# Side-chain swaps in a minibinder against a Daphnia phosphatase

The target is dual specificity protein phosphatase 23-like isoform X2 from Daphnia carinata.

Target sequence, possibly a single domain: MCSTTPKNFSWLEDGKIAALAFPDKREDLEFLANHGIRYLVTLTKELKPNTEEVPALIVVNICVDDYCTFTMEQVQQFIGICEKALEENQGVAVHCRAGIGRTGTLLACYLCLLVLTPQPVGTCLNS

Starting binder sequence: QNSSKISERYKKKADKYLKEARKVTKDDSFVDAIESFFEIAFSNGKDEKLERAIEKFIKILKMIINDDEQPEEFKIYLEKILELFEEFLNQ

Folding the sequences together gives this model.
Amino acid sequence: MCSTTPKNFSWLEDGKIAALAFPDKREDLEFLANHGIRYLVTLTKELKPNTEEVPALIVVNICVDDYCTFTMEQVQQFIGICEKALEENQGVAVHCRAGIGRTGTLLACYLCLLVLTPQPVGTCLNS
Amino acid sequence: QNSSKISERYKKKADKYLKEARKVTKDDSFVDAIESFFEIAFSNGKDEKLERAIEKFIKILKMIINDDEQPEEFKIYLEKILELFEEFLNQ
């Protein structure tokens, strides 16, 4: 079946880490599974994708209020998911509600830690 | 040898753009993350690990710039910030 690219879908790391807007259609979820995504990280509290019809996807929830800062524990949880996916040669996708603002913030915090600063007390990890 | 670091000029421009970006967005958390990454990127010398991280951060900026849910004026300042990162990489 031909499927369209989900809204705002793009790769941060080709085949490994992607971002998108809320995947509200089954075809969005099928697109993710067909492109190697196994872990779908959801950043919303009240809207979660229904993956019953796409069992290849594992939903992991890291709920954060809109415009709020991620805790160190939440960023470390995301890092752990990415490491597990890498070991399995699978991809990770991250979404929030309408846009990708919270997703962008999480990914930016991830990059700050990836550079391995010894004191990440910066504003991206205000917890 | 270069006397003052190129980073001081980039930091001054970045601080100006970040200040303006905060005026036109509700998303202080993302602007805070940009600011933190600038501090990391322009406080150290360029190395391979940092360059790869900057390339990925440019991708994040492009994701937000392409997000129709973001205010257009905010995107203008993000584009200016993106240009600073690109200039840094091309030195």

Every structure here, and every gain, loss or tie, is computed rather than measured.

Round 1. Relative to the starting design, the binder with the swap S29Q is predicted to bind better. Ser29, on the binder's second helix, only hydrogen-bonds to the backbone of target Thr69. Glutamine bonds to the backbone of target Phe70 instead and lies against Thr69, Phe70, Thr105 and Cys109, so its longer reach seems to add packing while still supplying a polar partner. Nearby, binder Asp27 gains a hydrogen bond to target Thr105, and binder Phe30 and Ala33 meet target Ala108. This variant becomes the parent, the best design so far, on which new swaps are made.

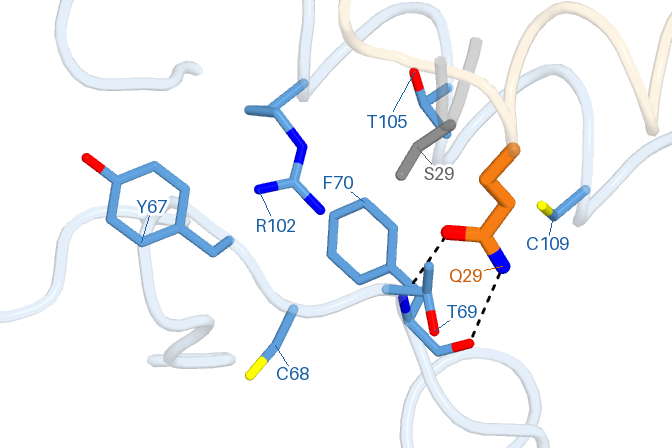
S29Q, with the old side chain gray, the new one orange, and target residues including Thr69, Phe70, Thr105 and Cys109 blue. The close-ups each come from a single predicted structure, whose polar contacts are dashed; the text goes by what most predictions agree on, which may be fewer bonds.

Round 2. The swap F57M is predicted to match the parent. On the binder's third helix, methionine touches target Ala108 and Leu111 just as phenylalanine does, although binder Ile60 loses contact with Ala108. The aromatic ring appears dispensable, but with nothing gained, the parent keeps Phe57.

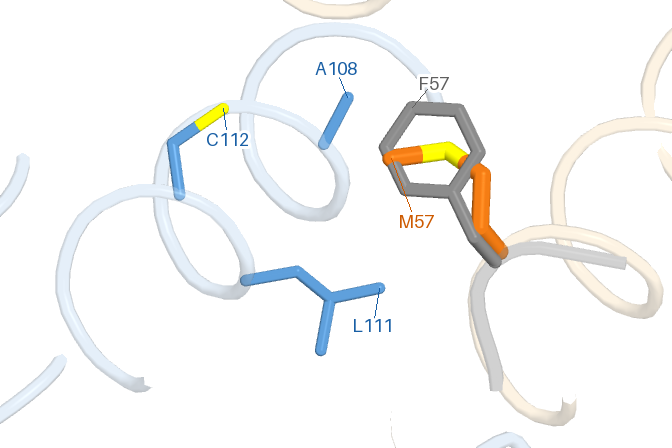
F57M beside target Ala108, Leu111 and Cys112.

Round 3. I60F brings a large loss in predicted affinity. Binder Ile60, on the third helix, nestles among target Leu12, Gly104, Leu107, Ala108 and Leu111. Phenylalanine keeps all but Leu12, yet binder Lys56 comes away from target Leu12 and Leu111, and binder Phe57 from target Ala108. The ring may be too bulky here, disturbing its neighbours as it fits in. Ile60 stays.

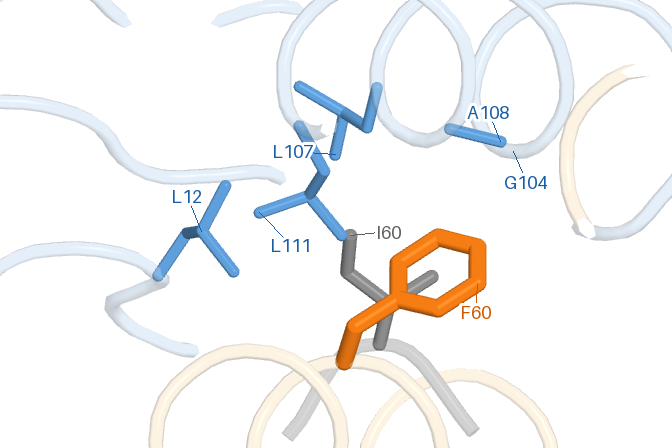
I60F among target Leu12, Gly104, Leu107, Ala108 and Leu111.

Round 4. For K59Y, predicted affinity declines steeply from the parent. Lys59, on the binder's third helix, rests on target Leu12. Tyrosine keeps that contact, spreads onto target Ser10 and Trp11, and hydrogen-bonds to Ser10. However, binder Ile60 loses target Ala108 and binder Met63 loses target Leu12, which may outweigh the additions. The swap is dropped.

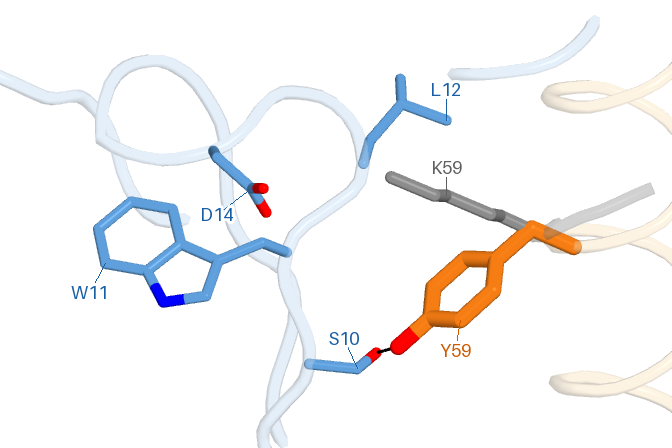
K59Y with target Ser10, Trp11, Leu12 and Asp14.

Round 5. Compared with the parent, D67L is predicted to bind far worse. Asp67, in the loop after the binder's third helix, touches target Gly99 and Ile100 and hydrogen-bonds to the Ile100 backbone. Leucine retains only the packing against Ile100, and binder Glu69 also loses target Gly99. A hydrocarbon side chain seems a poor partner for a loop that offers polar backbone groups. The parent is unchanged.

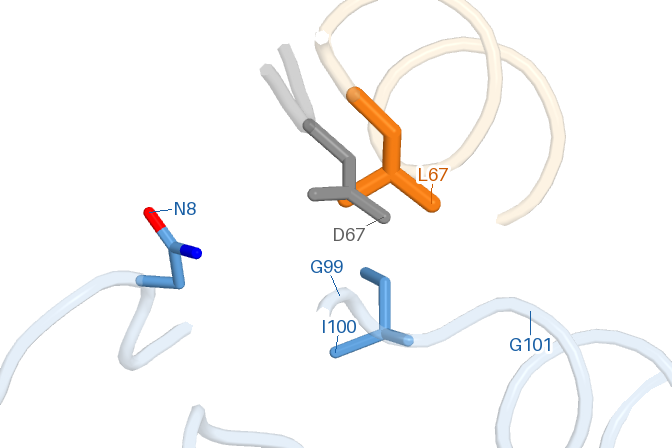
D67L near target Asn8, Gly99, Ile100 and Gly101.

Round 6. Q70H is expected to underperform the parent by a wide margin. At this binder loop position, both glutamine and histidine merely graze target Gly101. Binder Met63 loses target Ser10 and binder Glu69 loses target Gly99, hinting at a disturbed loop, but the direct contacts do not explain so large a drop. Gln70 is retained.

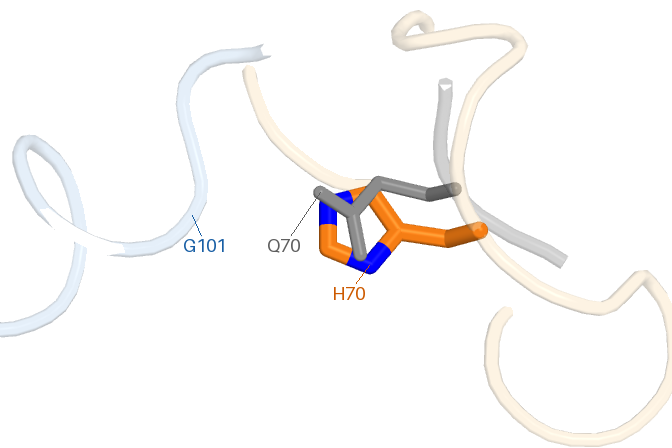
Q70H next to target Gly101.

Round 7. The D67Q variant shows a loss of predicted affinity. Glutamine preserves the aspartate's contacts with target Gly99 and Ile100, including the backbone hydrogen bond, which may be why it costs less than leucine. It still lacks the negative charge, and binder Glu69 again parts from target Gly99. Aspartate's charge or short length probably matters, and the parent keeps it.

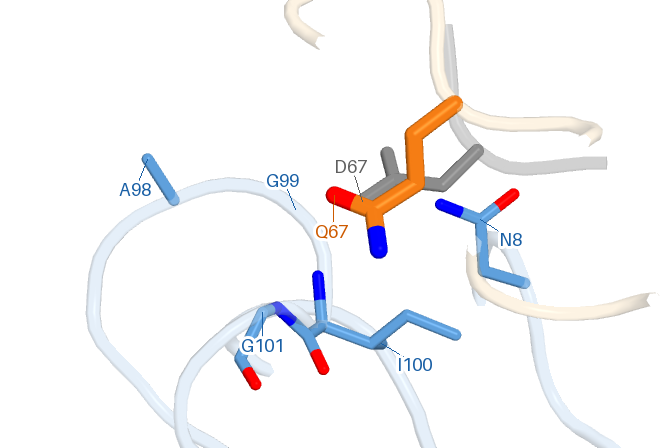
D67Q with target Asn8 and the stretch from Ala98 to Gly101.

Round 8. With N44S, computed affinity shows no real departure from the parent. Neither asparagine nor serine makes a lasting contact with the target from this binder loop, so there is presumably little to gain or lose. The swap is not carried forward.

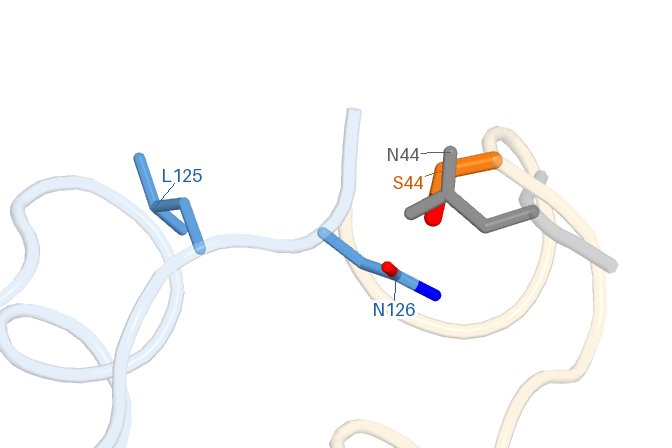
N44S with target Leu125 and Asn126.

Round 9. Relative to the parent, K56I is expected to bind worse. Lys56, on the binder's third helix, lies along target Leu12, Glu13 and Leu111 and forms a salt bridge with Glu13. Isoleucine keeps the leucine contacts but has no charge to offer the glutamate, a likely source of the loss. Binder Ile60 also slips off target Ala108 and Leu111. Lys56 remains.

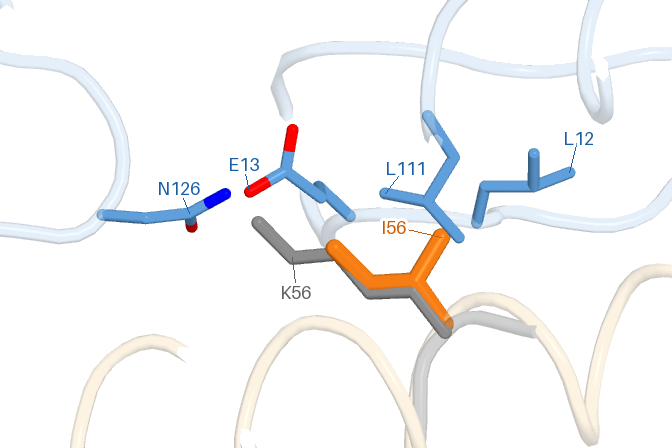
K56I beside target Leu12, Glu13 and Leu111.

Round 10. F37I is predicted to stand about level with the parent. Phe37, on the binder's second helix, covers target Cys112 and Val115, whereas isoleucine reaches only Cys112. A smaller hydrophobic side chain apparently suffices on this nonpolar surface. The parent continues with Phe37.

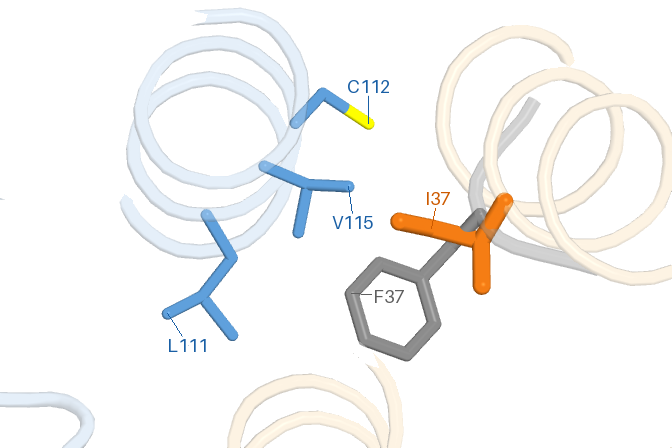
F37I facing target Leu111, Cys112 and Val115.

Round 11. E69Q leaves predicted affinity at parity. From the binder's loop, glutamate and glutamine both sit against target Ala98 and Gly99. Because the two are so similar in shape, the tie suggests that the charge at position 69 contributes little. The swap is set aside.

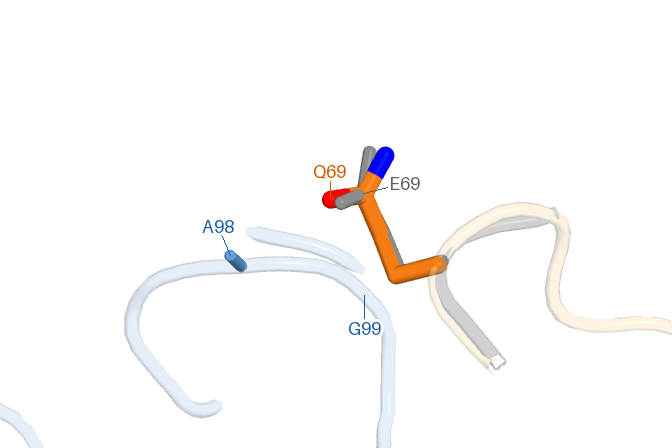
E69Q alongside target Ala98 and Gly99.

Round 12. For A33G, modelled affinity declines from the parent. The methyl group of Ala33, on the binder's second helix, meets target Ala108. Glycine loses this contact and only brushes target Cys112, while binder Ile60 also loses Ala108. The missing methyl may leave a gap, and glycine's flexibility may loosen the helix. Ala33 is kept.

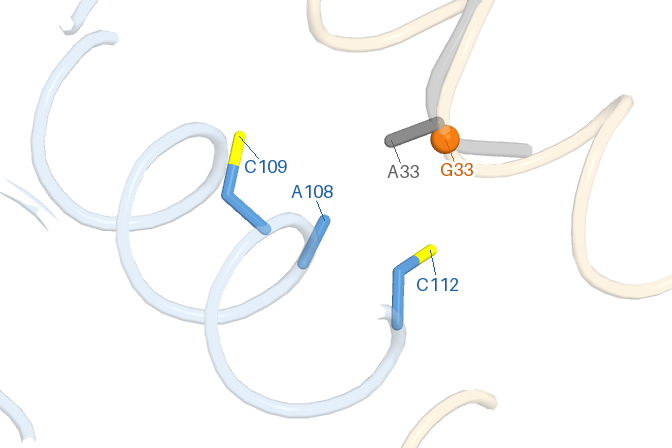
A33G opposite target Ala108, Cys109 and Cys112.

Round 13. Set against the parent, I64F is predicted to bind better. Ile64, on the binder's third helix, touches only target Ile100, while phenylalanine extends over Gly101 and Gly104 as well. Glycines leave the backbone exposed, plausibly giving a flat ring room to settle. Binder Lys59 gains a hydrogen bond to the backbone of target Trp11, though some contacts lapse, including the bond from binder Asp27 to target Thr105. The design carrying S29Q and I64F becomes the parent.

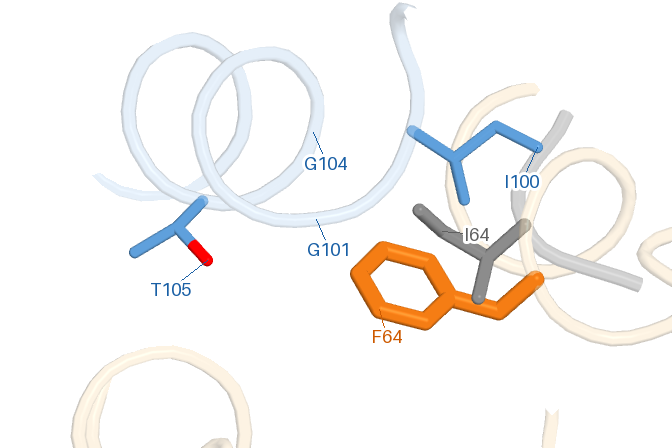
I64F with target Ile100, Gly101, Gly104 and Thr105.

Round 14. S36K is expected to match the new parent. Ser36, on the binder's second helix, only skims target Cys112, Thr123 and Cys124. The longer lysine settles against Cys112, and binder Lys49 gains a hydrogen bond to the backbone of target Thr117. These additions bring no evident benefit, so Ser36 stays.

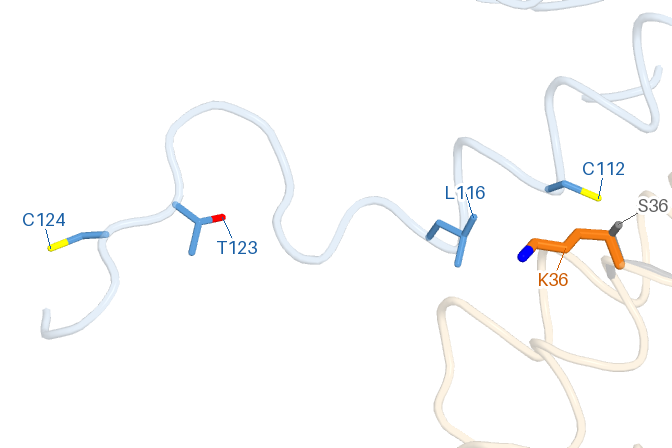
S36K near target Cys112, Leu116, Thr123 and Cys124.

Round 15. F57M, now made alongside Phe64, gives parity in predicted affinity. Methionine again preserves the contacts with target Ala108 and Leu111, while binder Phe30 picks up target Gly104 and binder Ala33 picks up target Cys109. The tolerance thus holds in both backgrounds, and the parent is unchanged.

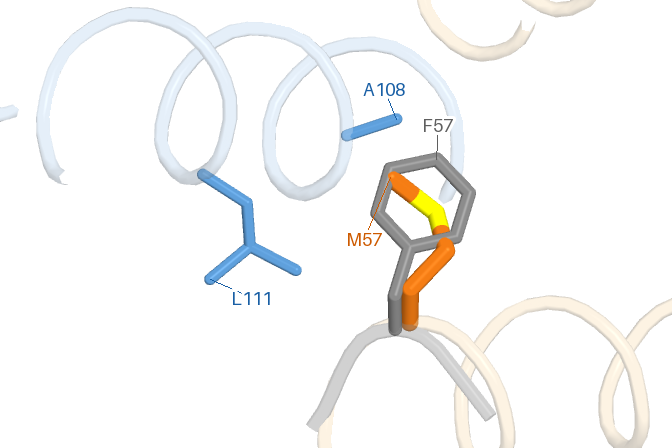
F57M with target Ala108 and Leu111.

Round 16. With D67M, computed affinity falls far below the parent's. In this parent, binder Asp67 simply rests against target Ile100. Methionine contacts target Gly99 instead, and the binder shifts on the target. Binder Gln29 meets target Cys68 but loses Thr105 and Phe70, hydrogen bond included. One reading is that the short, charged aspartate helps set the whole binder's position. The swap is discarded.

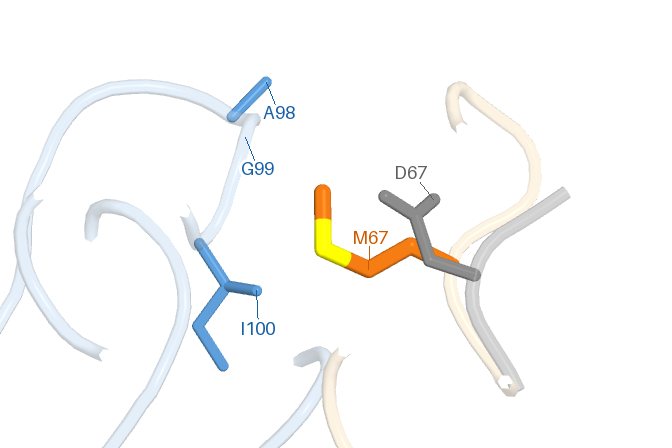
D67M beside target Ala98, Gly99 and Ile100.

Round 17. Relative to the parent, F37S is expected to bind worse. Binder Phe37 here spans target Leu111, Cys112 and Val115. Serine scarcely reaches Cys112, and binder Ile40 loses that residue too, although binder Phe57 gains it. Given the tie with isoleucine in the earlier parent, the position seems to need hydrophobic bulk more than a ring. Phe37 stays.

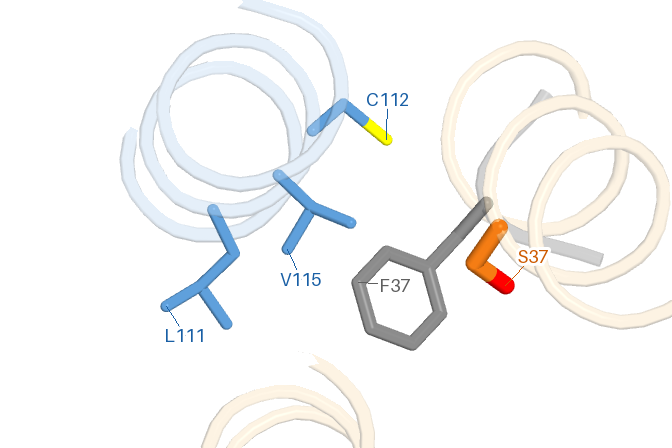
F37S opposite target Leu111, Cys112 and Val115.

Round 18. F57S is predicted to perform about as well as the parent. Serine gives up the ring's packing against target Ala108 and Leu111, leaving only a faint touch on Leu111. Binder Phe37 loses target Val115 and binder Ile40 loses target Cys112, while binder Ala33, Lys49 and Arg52 gain contacts with target Cys109, Thr117 and Leu125, respectively. Either these compensate, or position 57 contributes less than its contacts suggest. The swap is not adopted.

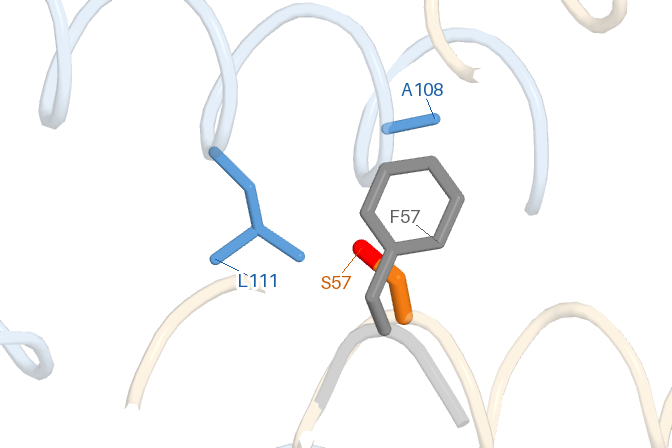
F57S near target Ala108 and Leu111.

The best design overall carries S29Q and I64F. It is predicted to bind far better than the starting design, and its interface is modelled with confidence.

Final binder sequence: QNSSKISERYKKKADKYLKEARKVTKDDQFVDAIESFFEIAFSNGKDEKLERAIEKFIKILKMFINDDEQPEEFKIYLEKILELFEEFLNQ

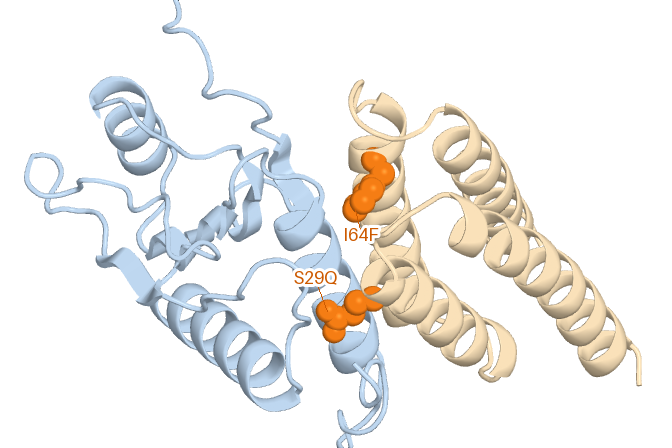
The whole final complex, with the target pale blue, the binder pale orange, and the side chains changed by S29Q and I64F as orange spheres.

The predictions favor a binder that lays its second and third helices over the target's largely nonpolar helical surface from Gly101 to Val115, with polar contacts around the edges. They reward extra reach at binder position 29, where glutamine finds the backbone of target Phe70, and at position 64, where an aromatic ring covers target Gly101 and Gly104. Elsewhere on the binder, they favor a small alanine at 33, a sizeable hydrophobic residue at 37, isoleucine at 60, lysine at 56 to pair with target Glu13, and aspartate at 67 beside target Ile100.

Binder positions 36, 44, 57 and 69 tolerate the swaps tried without a predicted gain. The predictions argue against glycine at 33, serine at 37 and an uncharged isoleucine at 56, and even the mild change to glutamine at 67 carries a cost. They argue most strongly against tyrosine at 59, phenylalanine at 60, histidine at 70 and a hydrophobic side chain at 67.